# Reading a nanobody interface with leucine-responsive regulatory protein

The starting nanobody sat with all three CDR loops against a surface of helix and strand on its target, the leucine-responsive regulatory protein from Pseudomonadota. All structures and binding effects here were computed, and none was tested experimentally.

Target: MIKGSVSLVDASKVGRPITIMVQVTIENERLDLLEEDKQRFVTCPQVQQVYYVTGDFDFLLVINVRDMAEYEALTRELFFASGNIKSFRTIVSMQNAKQEMTVIIE

Starting nanobody: QLQLVESGGGLVQAGGSMRLSCAASGFILLMDVGWHRQAPGKQRELVAKIYLSHTEYDDSVKGRFTISRDNTKNTVYLQMNSLKVEDTAVYYCAAGEEYGADRWDYWGQGTQVTVSS

Structure prediction before any mutation:
Amino acid sequence: MIKGSVSLVDASKVGRPITIMVQVTIENERLDLLEEDKQRFVTCPQVQQVYYVTGDFDFLLVINVRDMAEYEALTRELFFASGNIKSFRTIVSMQNAKQEMTVIIE
Amino acid sequence: QLQLVESGGGLVQAGGSMRLSCAASGFILLMDVGWHRQAPGKQRELVAKIYLSHTEYDDSVKGRFTISRDNTKNTVYLQMNSLKVEDTAVYYCAAGEEYGADRWDYWGQGTQVTVSS
Repeated sequence: MIKGSVSLVDASKVGRPITIMVQVTIENERLDLLEEDKQRFVTCPQVQQVYYVTGDFDFLLVINVRDMAEYEALTRELFFASGNIKSFRTIVSMQNAKQEMTVIIE
Repeated sequence: QLQLVESGGGLVQAGGSMRLSCAASGFILLMDVGWHRQAPGKQRELVAKIYLSHTEYDDSVKGRFTISRDNTKNTVYLQMNSLKVEDTAVYYCAAGEEYGADRWDYWGQGTQVTVSS
């Protein structure tokens, strides 16, 4: 069953060539605060992927931006405006060697 | 390996001004960069920090000290105005890879600031 369709676009060819991964650690894992953080990330147009993960941090974000000034503005909106973000680490992609949204069907 | 080198310290009269510089050997834009100080017999304390354009200050220096950066020179500055004898300390530049973790992975050697009455 197909639940929808989307067109995949190369972000570098539509003016947001910088791919950034952000590891986010939240301060309080209370369910209402967790959901507020998740919704803030999910509803941000520049945030392409949001994962709630196991390990040493809580969320992994994949973000595409025009330049570092746009990313700076996003940090205020996504991280600094919230009292529940304990820490975050920014990782800039040097090369998107593979970036696929499709999965192999068995 | 990232290296941090402080400069600009010295002797200044109370009420005076001084600017410290922290030059980095590598890219620091996406790092938490902070100025710390340690007076004789005291514990090292965070004075001010900057991430991108977001700044935070210890209450004891708020309104008198300003942290800033010049990304073209890969340098972070601490402008210290209205200096007091209590501001006398060794000032250290430090950088951390994760904003908010209060974990400082890289340290400079320090620069002495002495405020005389």

Numbering is sequential along each chain and follows no antibody scheme. In CDR1, L30 rested on target M68, Y71 and T90. CDR2 mainly faced the helical side, around target E72 and F80. CDR3 followed a strand, with E97 forming a salt bridge to target R89 and Y99 pairing its backbone with that of target F88.

## H54→R

In CDR2, H54 lay against target F80. With arginine, the modelled interface improved, and this candidate became the running best. R54 kept the same partner, so the contacts did not explain the gain.

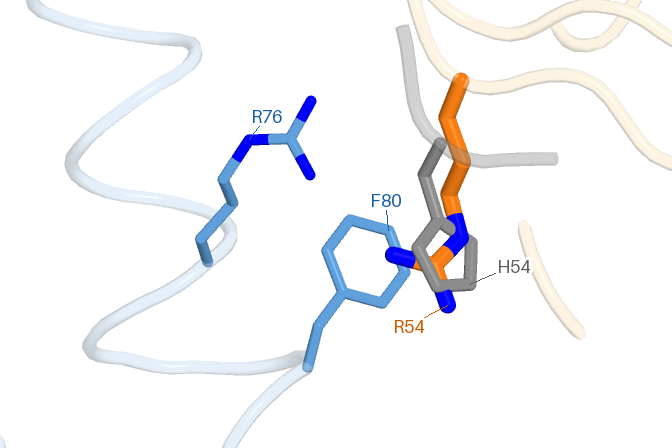
H54→R near target R76 and F80, with the old side chain gray, the new one orange and target residues blue. Here and below, any dashes link polar atoms that lie close in one sampled model; some don't hold up in repeat predictions, and the text doesn't count them.

## Y51→T/R54→V/E97→Y

Y51 touched target F80 and F88 and hydrogen-bonded to T90, while R54 met target F80 and E97 paired with target R89. The modelled interface deteriorated sharply, and the changes were dropped. No reliable pose emerged; losing an aromatic contact and a salt bridge together may have been too costly.

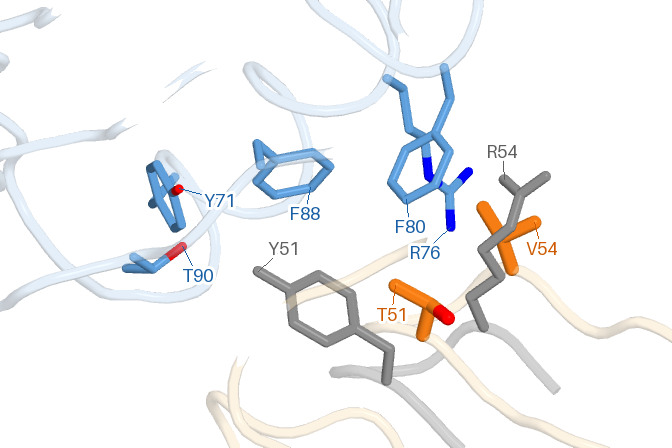
Y51→T and R54→V with target Y71, R76, F80, F88 and T90.

## Y99→V

Besides its backbone bond, Y99 in CDR3 leaned on target F80 and F88. Valine made little difference, and tyrosine stayed. V99 still touched and hydrogen-bonded to F88, although the F80 contact and some contacts elsewhere disappeared. The backbone pairing may therefore have mattered more than the ring.

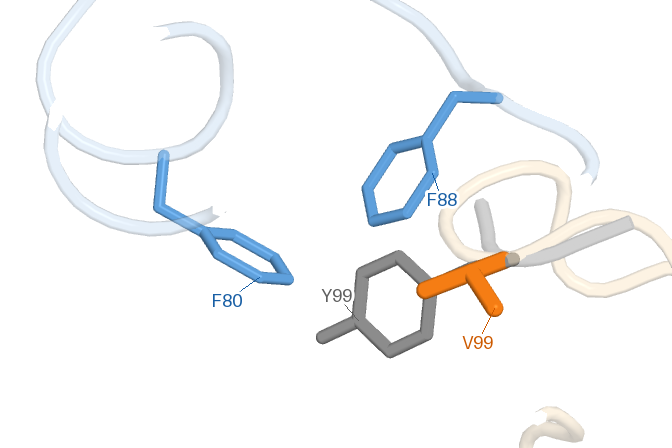
Y99→V beside target F80 and F88.

## L30→Y/L52→K/Y99→F

L30 covered target M68, Y71, T90 and V92, L52 touched target E72, and Y99 met target F80 and F88. A large deterioration of the modelled interface ruled this candidate out. The nanobody could not be placed with confidence. Bulk at 30 or charge at 52 seemed likelier causes than the conservative change at 99.

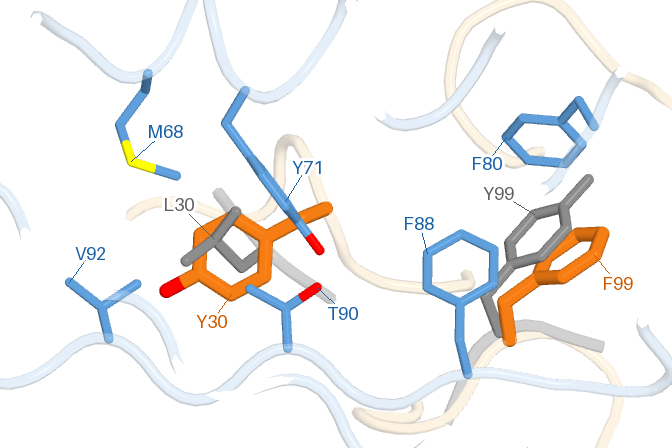
Y99→F and L30→Y with target M68, Y71, F80, F88, T90 and V92.

## E97→R/Y99→S/R103→L

Within CDR3, E97 paired with target R89, Y99 lay on target F80 and F88, and R103 had no lasting partner. The modelled interface became much worse, leaving the running best in place. R97 put a positive charge beside target R89, making repulsion a plausible contributor. However, S99 also lost target F80, and L30 lost target M68 and Y71.

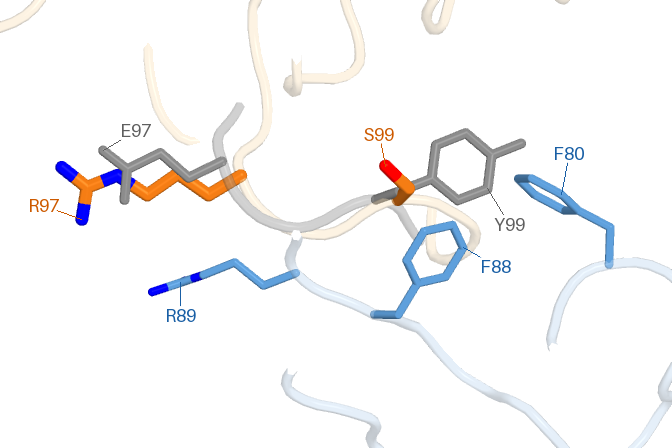
Y99→S and E97→R near target F80, F88 and R89.

## L52→I

L52 in CDR2 rested on target E72. Swapping it for its isomer made the modelled interface deteriorate, so leucine stayed. I52 added target Y71, but neighboring Y51 lost target F80. Branching closer to the backbone may have shifted the loop.

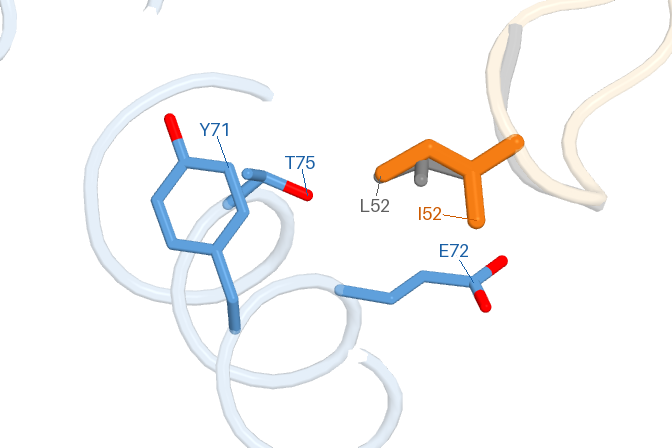
L52→I beside target Y71, E72 and T75.

## L30→V/R54→W/Y99→Q

L30 spanned target M68, Y71, T90 and V92, while R54 and Y99 shared target F80. The modelled interface deteriorated, and none of the changes was kept. V30 reached only target T90 and V92, W54 grazed target E72 and R76, and Q99 held on to target F88. Binder positions 51, 54 and 99 all lost F80, which probably contributed.

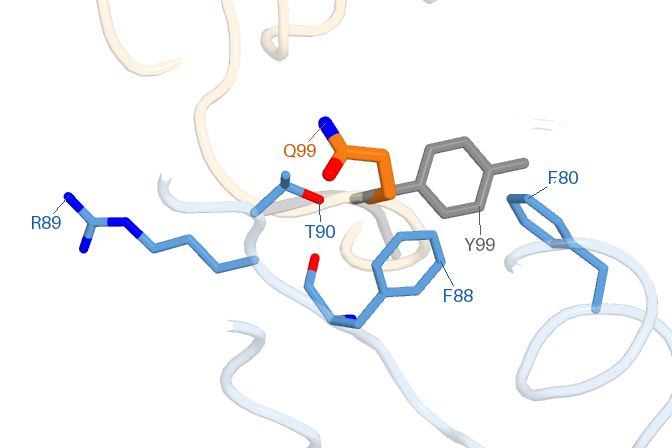
Y99→Q with target F80, F88, R89 and T90.

## L29→Y/L30→N/G100→D

Both CDR1 leucines touched target M68, with L30 also reaching Y71, T90 and V92. G100 skimmed target K86 and S87. This candidate was discarded after a steep deterioration in the modelled interface. Y29 and D100 kept their predecessors' partners, whereas N30 retained only target T90, hydrogen-bonding to its backbone. Burying polar groups may have been costly, but no change was isolated.

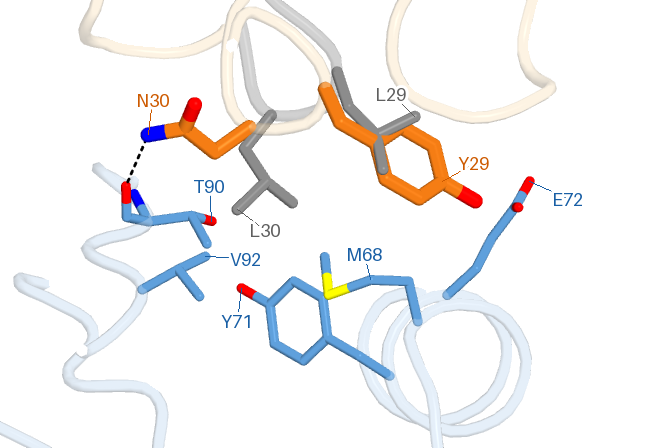
L30→N and L29→Y near target M68, Y71, E72, T90 and V92.

## E98→K

E98 in CDR3 lay along target S87, F88 and R89 and hydrogen-bonded to S87. With lysine, the modelled interface deteriorated severely, so glutamate remained. K98 merely brushed those residues and target D56. The likely costs were the lost packing and hydrogen bond, perhaps compounded by positive charge near R89.

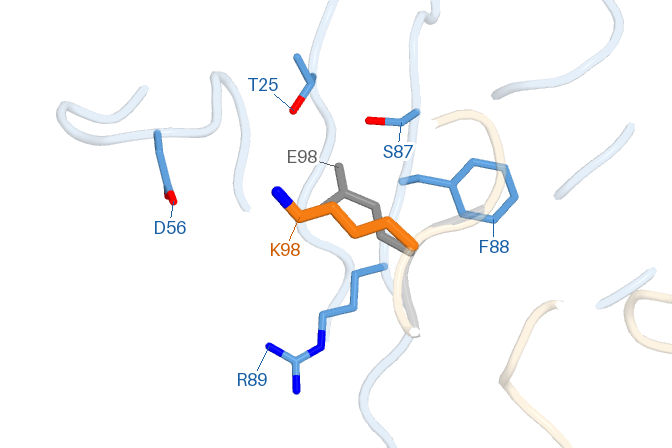
E98→K among target T25, D56, S87, F88 and R89.

## L52→F

L52, still against target E72, was changed to phenylalanine. The modelled interface improved, giving a new running best. F52 engaged target Y71 as well as E72. The broad ring apparently outweighed the loss of L30's contact with target Y71 and Y51's hydrogen bond to target T90.

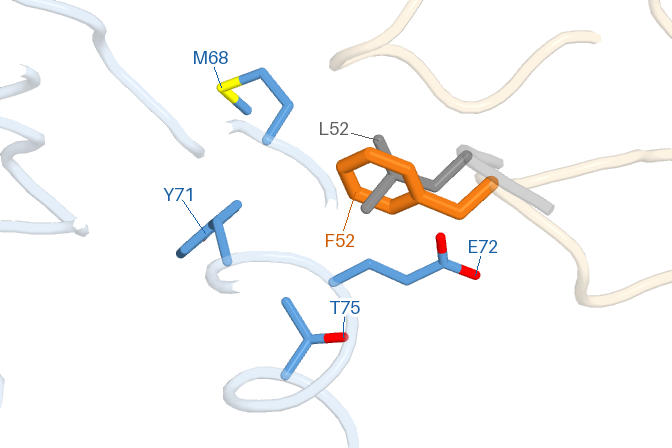
L52→F beside target M68, Y71, E72 and T75.

## L30→T/D32→L/E56→S

L30 now touched target M68, T90 and V92, while binder D32 and E56 had no steady partners. Together the changes improved the modelled interface and were carried forward. T30 kept only target T90, and L32 and S56 made no stable contact, so the contacts left this gain unexplained.

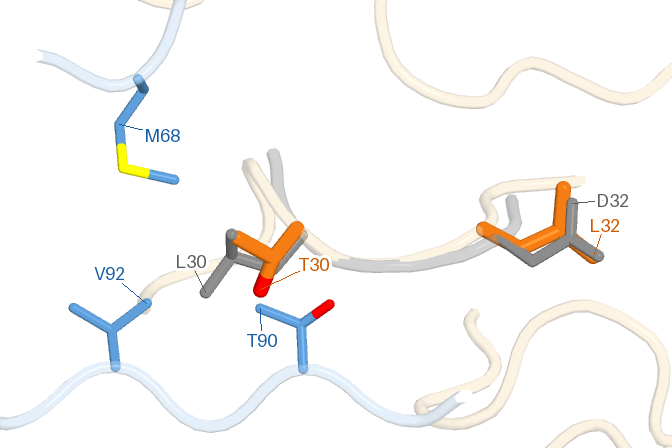
L30→T and D32→L with target M68, T90 and V92.

## A101→S

A101 in CDR3 only grazed target S87. Serine left the modelled interface essentially unchanged and was not adopted. Its contact was equally faint, suggesting that the hydroxyl found no useful partner.

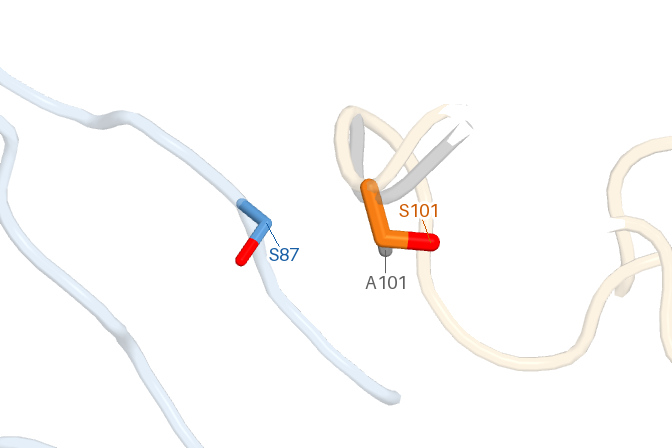
A101→S next to target S87.

## F52→H

F52 lay across target Y71 and E72. Histidine caused the modelled interface to deteriorate, and phenylalanine was retained. H52 held E72 but lost Y71; a smaller, more polar ring probably suited this helical patch less well.

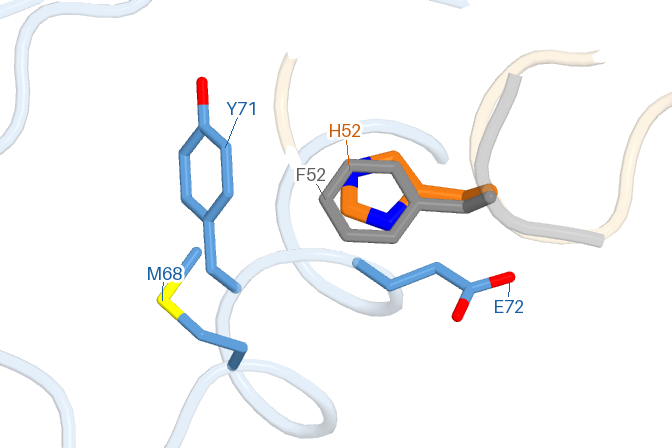
F52→H near target M68, Y71 and E72.

## Y51→F/G96→A/E98→W

Y51 touched target F80 and F88, G96 had no regular partner, and E98 followed target S87 through R89. The modelled interface improved, and all three changes entered the running best. F51 added target T75, while A96 still made no steady contact. W98 gave up the hydrogen bond to target S87 but kept the strand packing and reached target Q23 and F57. Broader packing was a plausible cause, though no single change could be credited.

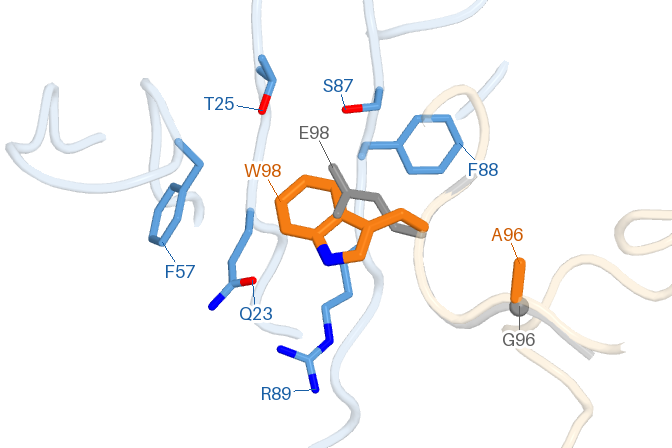
E98→W and G96→A with target Q23, T25, F57, S87, F88 and R89.

## W98→Y/Y99→V/G100→T

W98 stretched from target Q23 and F57 to the S87–R89 strand, Y99 met target F80 and F88, and G100 skimmed target K86 and S87. The modelled interface deteriorated greatly, and the running best stood. Y98 retained only target R89, while V99 kept its partners. T100 gained target F80 and hydrogen bonds to the K86 and S87 backbone. Those gains may have been outweighed by losing tryptophan's coverage or glycine's flexibility.

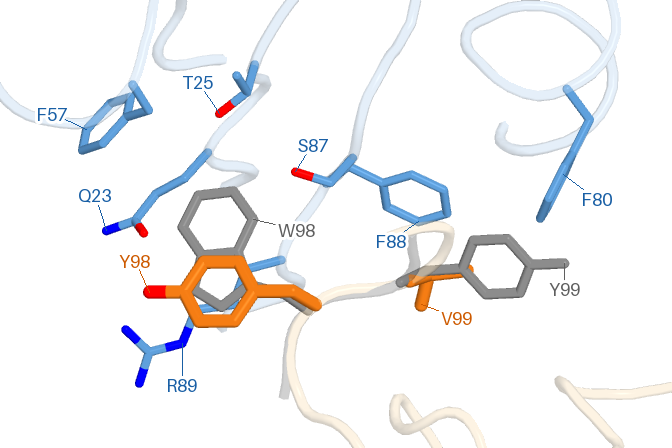
W98→Y and Y99→V among target Q23, F57, F80, S87, F88 and R89.

## R54→H

R54 rested on target F80, close to the like charge of target R76. On reverting to histidine, the modelled interface deteriorated, so arginine stayed. H54 touched both residues without that charge conflict. Arginine had again come out ahead, for reasons the contacts did not reveal.

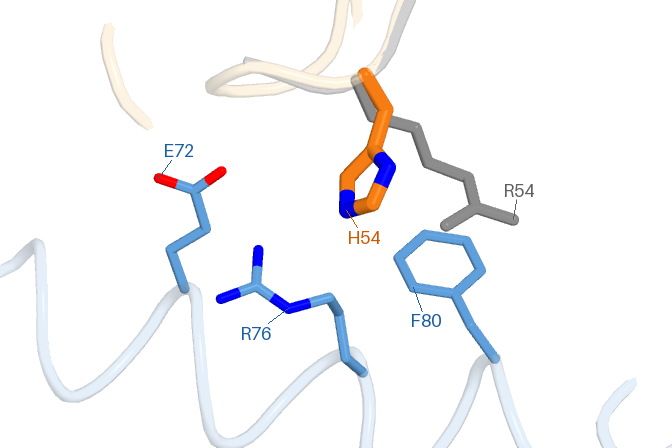
R54→H beside target E72, R76 and F80.

## F27→W

F27 in CDR1 touched target V92. The modelled interface held level with tryptophan, which was not carried forward. W27 also reached only V92, so the larger ring seemed to add little.

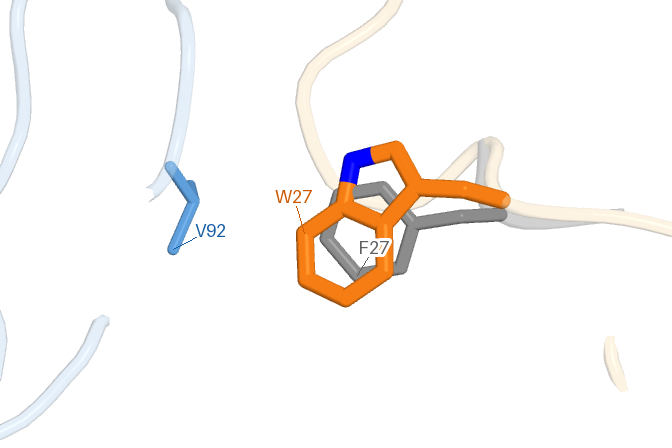
F27→W next to target V92.

## F52→A

In the running best, F52 covered target M68, Y71 and E72. Trimming it to alanine brought a large deterioration in the modelled interface, and the ring stayed. A52 touched only E72, supporting the idea that this position depended on broad hydrophobic coverage.

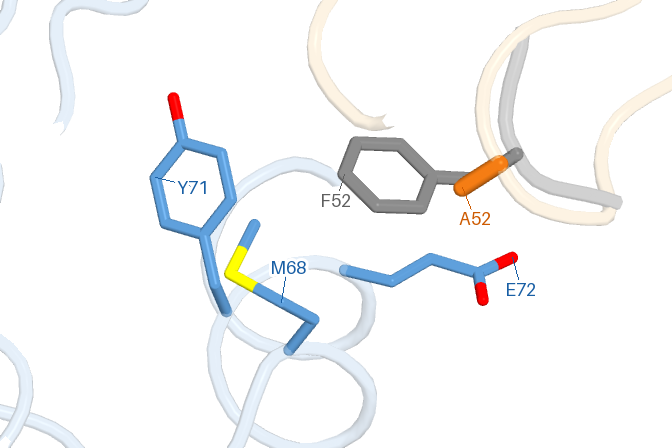
F52→A with target M68, Y71 and E72.

## F27→L/Y99→T/A101→Q

F27 met target V92, Y99 lay on target F80 and F88, and A101 brushed target S87. The modelled interface deteriorated, and the candidate was set aside. T99 kept its contacts and Q101 gained packing and a hydrogen bond at S87, but L27 lost V92. That loss may have contributed, although it was not tested alone.

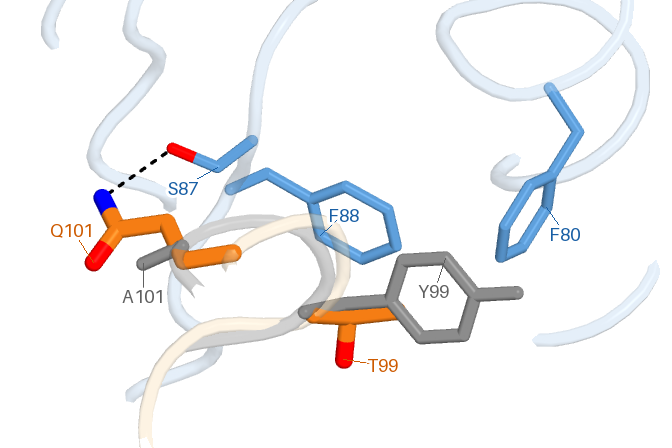
Y99→T and A101→Q near target F80, S87 and F88.

## The combined design: L30→T/D32→L/Y51→F/L52→F/H54→R/E56→S/G96→A/E98→W

The overall best was the candidate that added Y51→F/G96→A/E98→W. Its modelled interface was confidently predicted and far better than the starting one.

Final nanobody: QLQLVESGGGLVQAGGSMRLSCAASGFILTMLVGWHRQAPGKQRELVAKIFFSRTSYDDSVKGRFTISRDNTKNTVYLQMNSLKVEDTAVYYCAAAEWYGADRWDYWGQGTQVTVSS

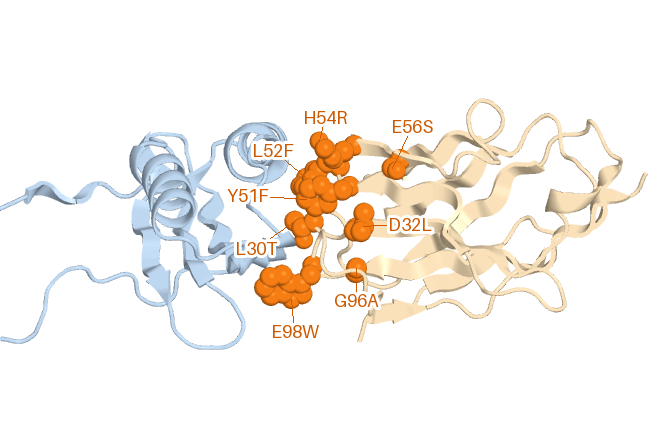
The final complex, with the target pale blue, the binder pale orange and side chains that differ from the start as orange spheres.

On the helical side, the predictions favored phenylalanine at binder position 52, across target M68, Y71 and E72, over leucine, isoleucine, histidine or alanine. They also preferred arginine to histidine at 54, against target F80. In the best model, F51 covered target T75, F80 and F88, and S53 hydrogen-bonded to target E72 and R76.

Along the strand, the favored design combined acidic E97 opposite target R89, a broad W98 reaching target Q23 and F57, and backbone pairing from position 99 to target F88. Valine was tolerated at 99, serine at 101 and tryptophan at 27, where a ring met target V92.

The predictions argued against shrinking position 52, against lysine at 98 and, less directly, against arginine at 97 or uncovering target F80 from several positions at once. Candidates that gained hydrogen bonds while giving up hydrophobic packing also fared poorly.